The binder covered a patch of strands and loops on a DUF2513 domain-containing protein from Bacillaceae, where exposed hydrophobic side chains lay among charged ones.

Target sequence: MKREMDLIKTILLYLEANARPDKWIRGLNVEGYTEDQVYYHIKLLTETRLIEGRDAGIDQYFMWYASTLTWEGHEFLESIRNEAVWNKIQEIVKDKGGSISMEVLKSLAIKVSESLFLS

The starting design, a helical minibinder of 71 residues: MSKEFKKKFFKFVKKEYKKFKKKHGRPPNRYEMAKILVKFIFALPEAPSPEQLDFIKKMAKDPDLEKKINQ

Modelled complex:
């Protein structure tokens, strides 16, 4: 399943706005994306420590719940909230054929943010 | 995890199991039972706690689930 950059940002913004301590968000729905795409991205964000997520799968039913942004998740979101940073990141990812790892993506967000502020 | 949660779980699953049997003339298979458990999850007012979710996952793998719901 393909990584969708706009879906990543949308999930992070949604959790920033809606997450509550000790609450799990089930059945998160994002217009234009399938349930499986959303669950897959929650899995990705959890595995890369940007959010607190949980595998909620039952037998063949693929499901992931999300809770809160981690500290790293907040920092990453702050970097990409700037549209110039985000647009530049997406341009770089596109030029690389979308094969940049999440760890590289996190480093890239920092570097692009620094480049824009140091110019 | 409360005894009330477990009671609600078994009551719900038993009801859906009986409804399935009446409609299809046979008990649900493993995949159809899993769908019933997913229905229970989404029937809850809130997402299950980690302990509640672990219980549901355990029941999904329990070969004796059918016996337990009919007690």
């Amino acid at each position: 399943m393909k990584r969708e950059m706009d879906l990543i940002k949308t999930i992070l913004l949604y959790l920033e706005a809606n997450a509550r301590p000790d609450k799990w968000i089930r059945g998160l729905n994002v217009e234009g994306y399938t349930e499986d795409q959303v669950y897959y991205h929650i899995k990705l964000l959890t595995e890369t420590r940007l959010i607190e997520g949980r595998d909620a799968g039952i037998d063949q039913y693929f499901m992931w719940y999300a809770s809160t942004l981690t500290w790293e998740g907040h920092e990453f979101l702050e970097s990409i909230r700037n549209e110039a940073v985000w647009n530049k990141i997406q341009e770089i990812v596109k030029d690389k054929g979308g094969s940049i790892s999440m760890e590289v993506l996190k480093s890239l967000a920092i570097k692009v943010s620094e480049s824009l502020f140091l110019s | 995890m409360s005894k009330e949660f477990k009671k609600k779980f078994f009551k719900f699953v038993k009801k859906e199991y009986k409804k399935f049997k009446k409609k299809h003339g046979r008990p649900p298979n493993r995949y159809e039972m899993a769908k019933i458990l997913v229905k229970f999850i989404f029937a809850l007012p809130e997402a299950p706690s980690p302990e509640q979710l672990d219980f549901i996952k355990k029941m999904a793998k329990d070969p004796d689930l059918e016996k337990k719901i009919n007690q």

Its second helix lay across the target's I58, Y61 and M63, the following loop ran past the target's K23, W24 and R26, and its third helix met the target's R54, D55 and A56. The structures here were computed, and every verdict on binding came from a prediction about the interface, with nothing measured.

The first step, K35F+P48I, replaced a lysine resting on the target's Y61 and a loop proline against its Y65. By the model, the result was less likely to bind, and it was set aside. No reliable placement of the binder emerged, so the contacts could not implicate either change.

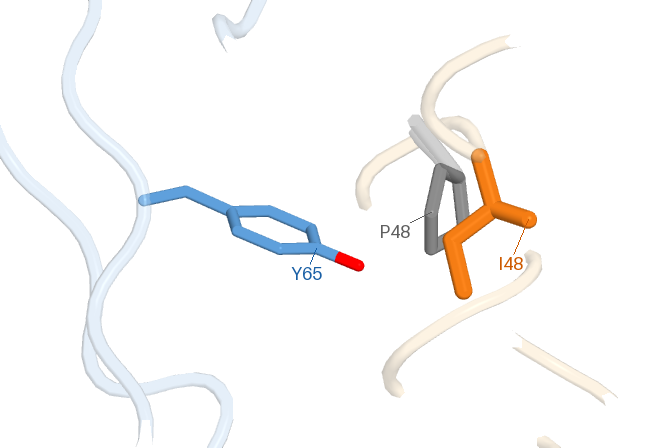
P48I beside the target's Y65, with the old side chain gray, the new one orange and the target's residues blue. Dashes in these pictures mark polar contacts in a single prediction; the text counts only contacts that most of the models share.

A60G removed a third-helix methyl group that grazed the target's I58. The model judged this more likely to bind, and it became the working design. The glycine only brushed the target's I58 and D59, but the binder's A34 shifted from target D59 and Y61 onto I58, while binder Y31 reached target Y61 and binder K61 reached target D59. Perhaps the extra room let that target loop settle differently.

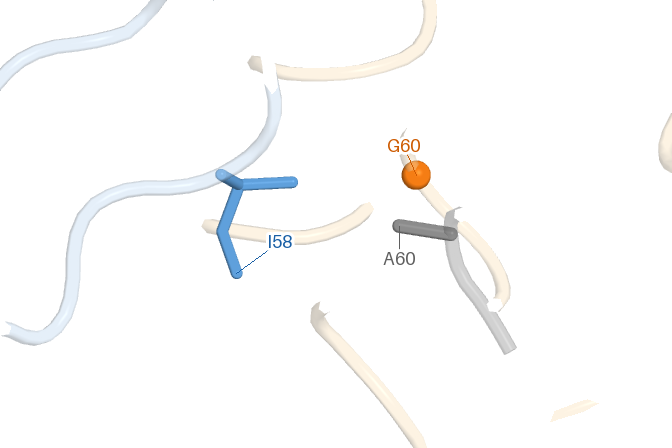
A60G next to the target's I58.

Y31F+I41V altered two second-helix residues: the tyrosine touched the target's Y61, and the isoleucine touched its I58 and made a backbone hydrogen bond to its R26. Predicted binding stayed about the same, and neither change was kept. The phenylalanine lay against target Q60 and Y61, suggesting the hydroxyl was dispensable. The valine held the hydrogen bond but fell short of I58.

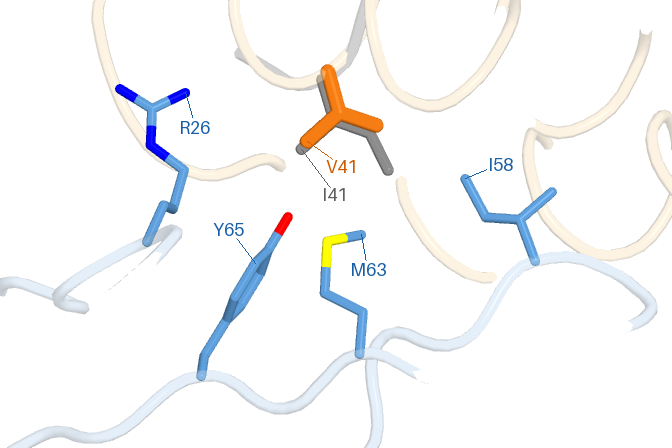
I41V with the target's R26, I58, M63 and Y65.

Next, L37F enlarged a second-helix leucine that leaned on the target's I58. Binding became less likely in the model. The ring still met I58, but the binder's V38 lost that residue and its K61 left target D59, as though the bulk had displaced them.

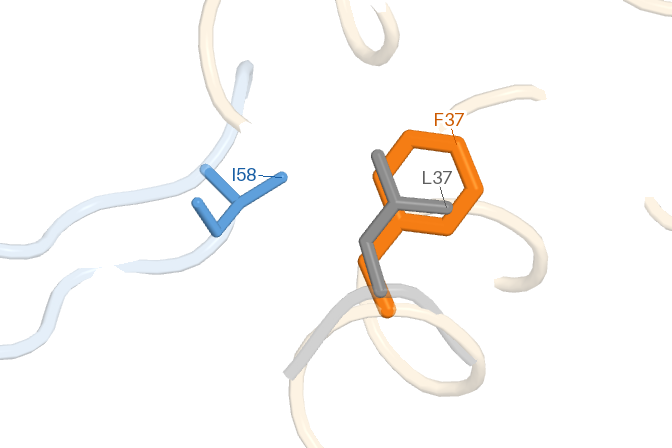
L37F and the target's I58.

In the binder's loop, E46S+A47V replaced a glutamate with a salt bridge to target K23 and a backbone hydrogen bond to target R26, and an alanine nestled among target W24, R26 and Y65. This version was predicted less likely to bind. Valine kept the alanine's partners, whereas serine merely skimmed R26. The lost polar links were a plausible cause, though the changes were not separated.

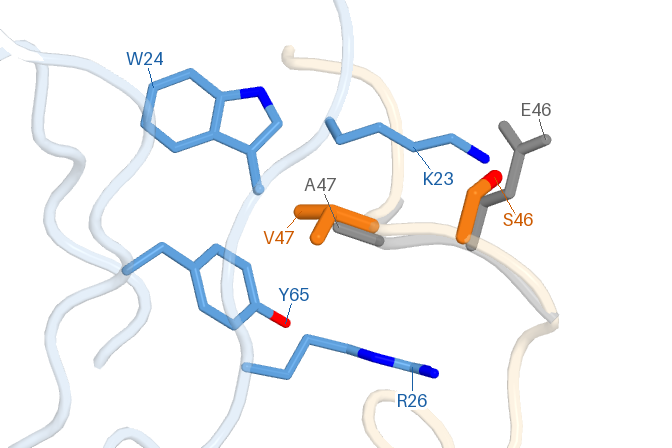
E46S+A47V among the target's K23, W24, R26 and Y65.

L37D put a carboxylate where leucine met the target's I58. The model found it far less likely to bind and could not place it with confidence. Burying a charge against a hydrophobic side chain was probably too costly.

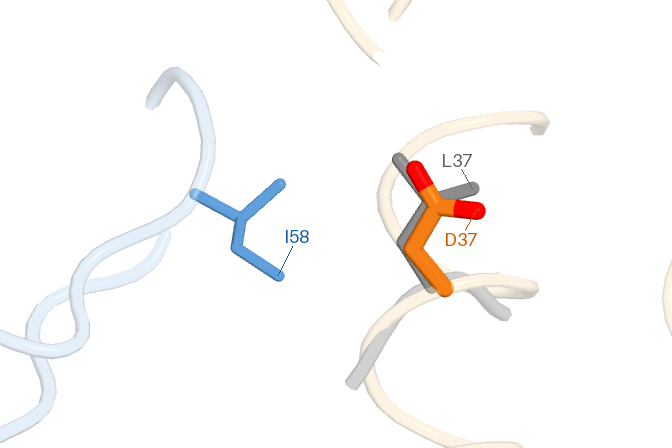
L37D beside the target's I58.

K57R exchanged a third-helix lysine that formed a salt bridge with target D55, hydrogen-bonded to the target backbone at D55 and G57, and touched target A56. The computed chance of binding hardly moved, so lysine stayed. Arginine reproduced the polar links and lay against target D55 and I58, suggesting either cation could serve.

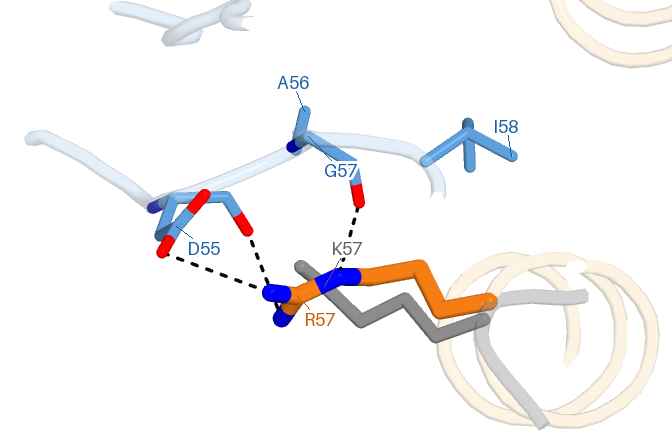
K57R with the target's D55, A56, G57 and I58.

One turn along, K61R made the same swap at a lysine lying against the target's D59. It left the design about as likely to bind, by the model, and was not adopted. Arginine made only glancing contact with D59, so close packing there seemed to matter little.

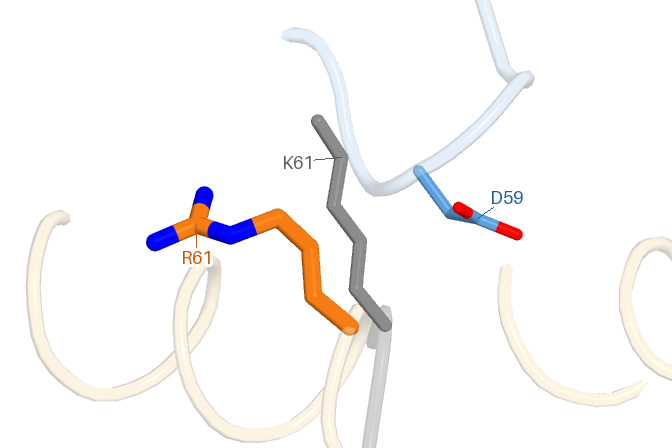
K61R near the target's D59.

E46D shortened the loop glutamate that engaged the target's K23 and R26. The prediction was essentially unchanged, and glutamate remained. Aspartate preserved both the salt bridge and the backbone hydrogen bond, implying that charge mattered more than length.

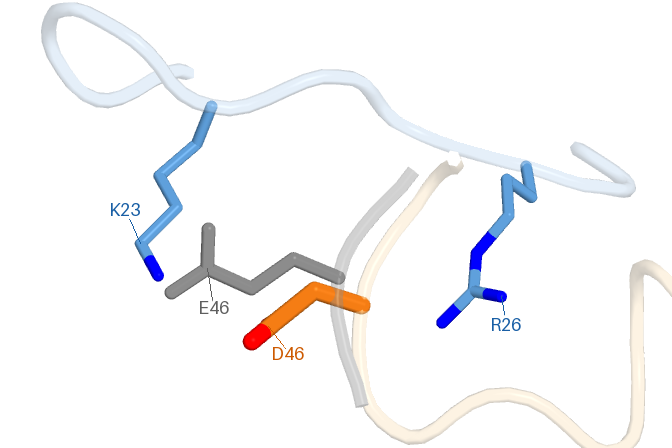
E46D with the target's K23 and R26.

I41M replaced the isoleucine that touched target I58 and bonded through the backbone to target R26. This design was more likely to bind, by the model, and was carried forward. Methionine retained those contacts and also reached the target's M63; its longer, flexible chain probably filled the hydrophobic patch more completely.

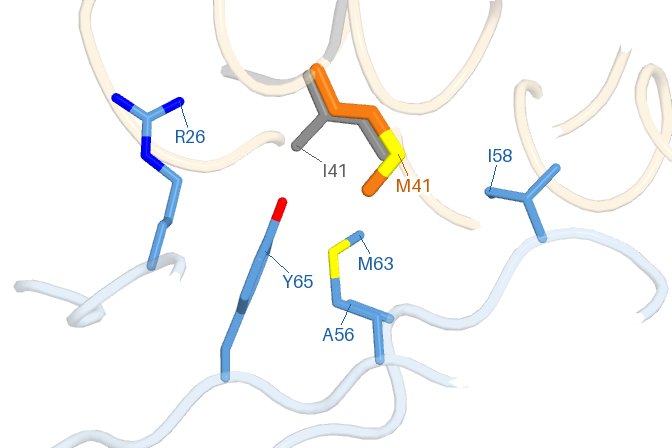
I41M among the target's R26, A56, I58, M63 and Y65.

M41V then substituted valine for the methionine spanning the target's I58 and M63. The modelled likelihood of binding fell. Only the backbone bond to target R26 survived at this position, and the binder's A47 slipped off target W24, supporting the idea that methionine's reach was useful.

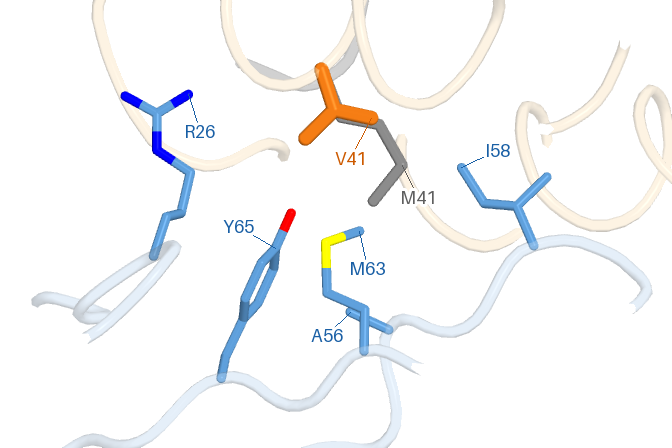
M41V with the target's R26, A56, I58, M63 and Y65.

L44E introduced a charge at a loop leucine whose link to the target was a backbone hydrogen bond with R26. The model saw no real difference, and leucine was retained. The bond persisted, as one might expect of a main-chain contact.

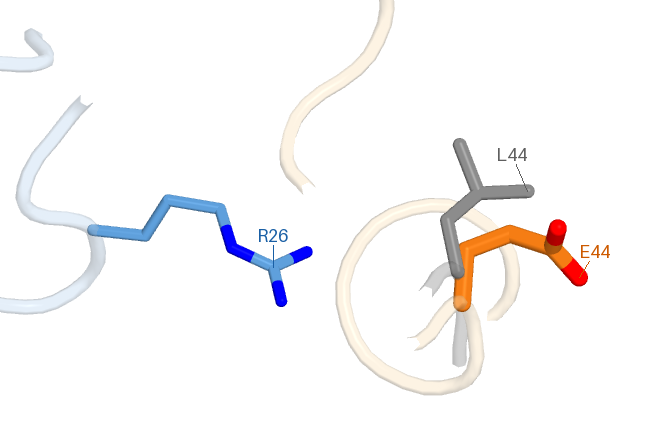
L44E beside the target's R26.

K3E+P50E changed a first-helix lysine with no lasting target contact and a third-helix proline that just grazed the target's R54. Together they made binding more likely in the model, and both entered the working design. The binder's E3 remained uninvolved and its E50 still only grazed R54, so the contacts did not explain the gain.

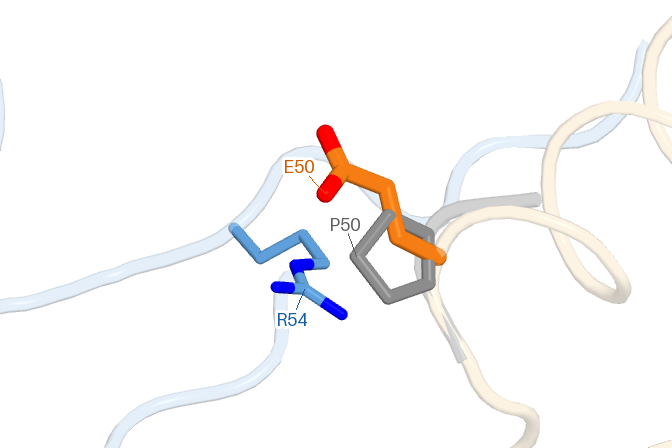
P50E near the target's R54.

V38I added a carbon to a second-helix valine seated among the target's I58, Y61 and M63. The design came out less likely to bind in the prediction. Isoleucine kept the same partners, and the binder's K57 now touched target I58. The site may already have been full with valine.

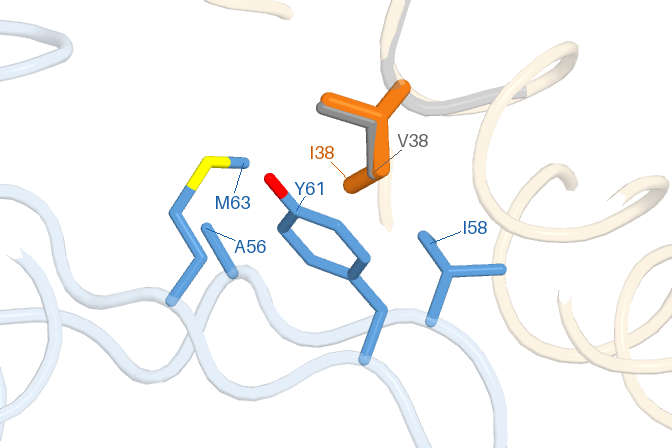
V38I among the target's A56, I58, Y61 and M63.

E46Q+K57M neutralized the binder residues that formed salt bridges with target K23 and D55, respectively. By the model, binding was far less likely. Both bridges vanished, as did the lysine's hydrogen bonds; glutamine kept the backbone bond to target R26, and methionine lay on target I58. New bridges from the binder's E50 and D54 to target R54 apparently could not compensate, though each change's share was unknown.

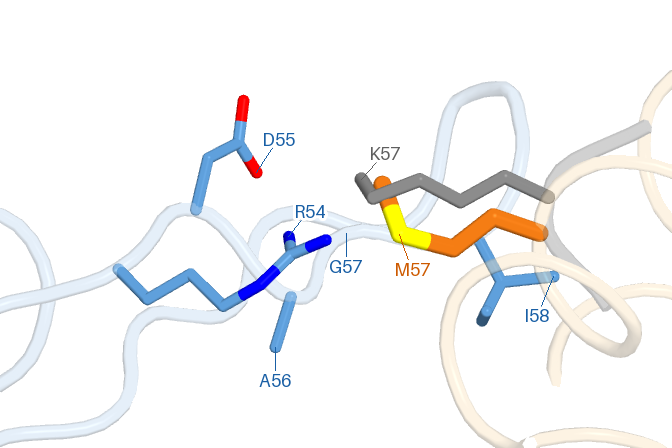
K57M with the target's stretch from R54 to I58.

L37V shortened the leucine resting against the target's I58. The computed likelihood of binding dropped sharply. Valine still touched I58, but the binder's A34 moved from there to target D59, its F42 lost target G27, and its M41 gained target Y65. With phenylalanine and aspartate also disfavored, the position seemed to need leucine's shape as well as its hydrophobicity.

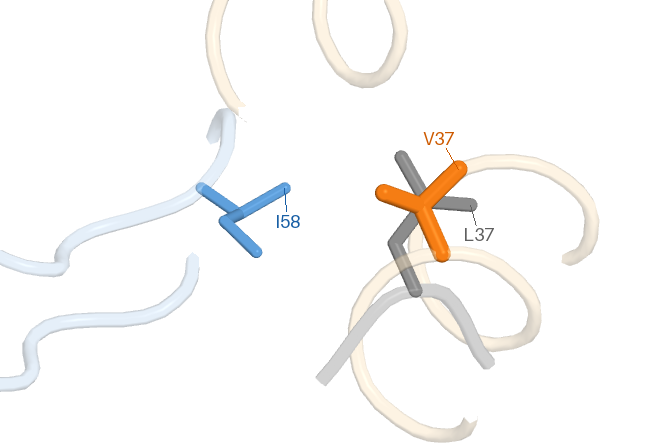
L37V next to the target's I58.

L44Y+K57R changed the loop leucine bonded through the backbone to target R26 and the lysine paired with target D55. The model rated the pair much less likely to bind. Arginine held its polar links, but tyrosine lost the backbone bond, binder E46 lost its bridge to target K23, and binder L53 left target R54 and A56. Since K57R alone had been neutral in an earlier design, suspicion fell on the bulky tyrosine or the combination.

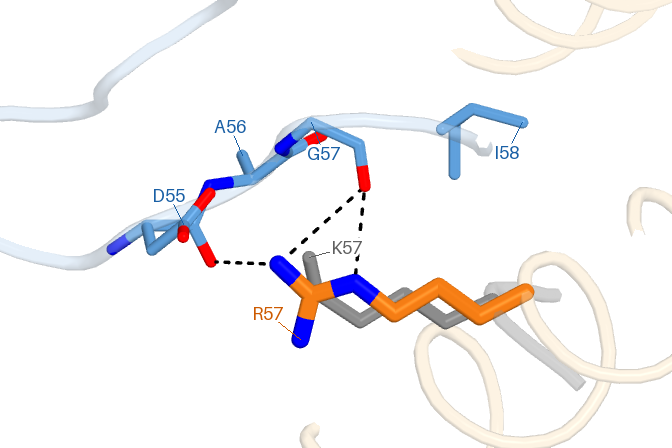
K57R beside the target's D55, A56, G57 and I58.

R30I replaced the second-helix arginine that formed a salt bridge with the target's D59. Binding was predicted to be far less likely. Isoleucine scarcely reached D59; binder K61 also lost that residue and binder I56 lost target I58, although binder M41 gained target Y65. The bridge had probably steadied this edge of the interface.

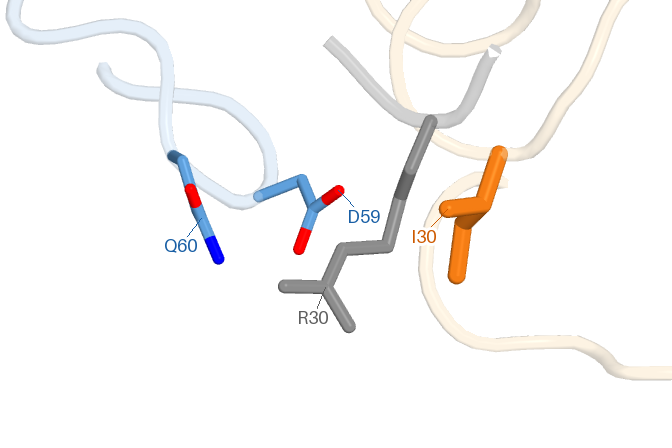
R30I with the target's D59 and Q60.

A34W+V38I enlarged an alanine against the target's I58 and the valine among its I58, Y61 and M63. This variant was far less likely to bind, by the model, which gave it no dependable docked position. Tryptophan may have crowded the target loop, but V38I had been unfavorable alone and could have contributed.

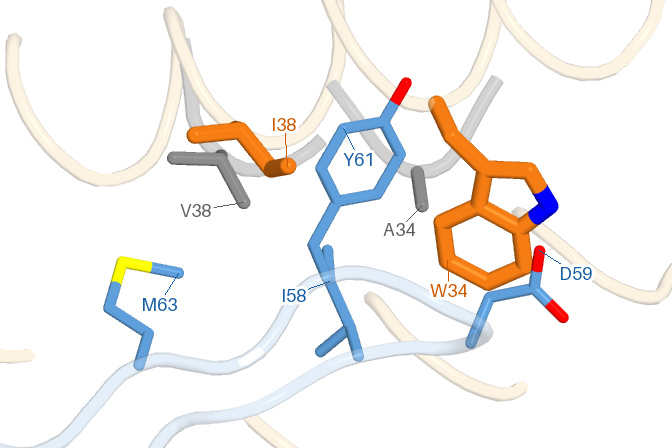
A34W+V38I among the target's I58, D59, Y61 and M63.

The best design carried K3E+I41M+P50E+A60G. By the model, it was far more likely to bind than the starting design, and its interface was predicted with confidence.

Final sequence: MSEEFKKKFFKFVKKEYKKFKKKHGRPPNRYEMAKILVKFMFALPEAPSEEQLDFIKKMGKDPDLEKKINQ

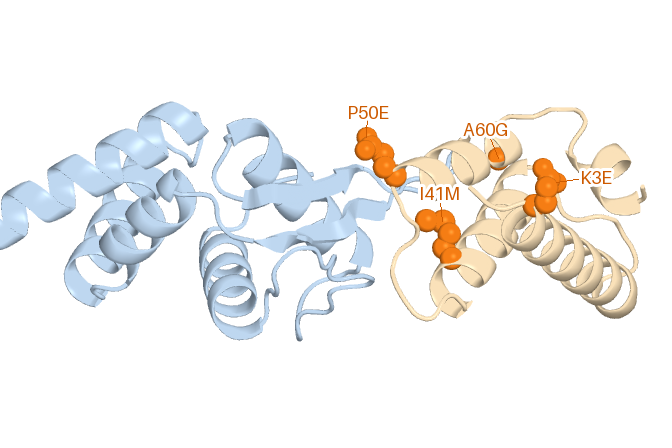
The whole final complex, with the target pale blue, the binder pale orange and side chains that differ from the start as orange spheres.

The predictions favored a closely fitted hydrophobic face over the target's I58, Y61 and M63. On the binder, that meant leucine at 37, valine at 38 and a long methionine at 41, with small residues nearby, alanine at 34 and glycine at 60. Around this face they favored complementary charges: binder R30 for target D59, lysine or perhaps arginine at binder 57 for target D55, and either acidic residue at binder 46 for target K23, in a loop whose backbone held target R26. The binder's glutamates at 3 and 50 helped as a pair, for unclear reasons. What the predictions warned against in the binder was a charge or a different size at 37, extra bulk at 38 and possibly at 34 and 44, a short side chain in place of M41, and giving up the salt bridges to the target's K23, D55 and D59.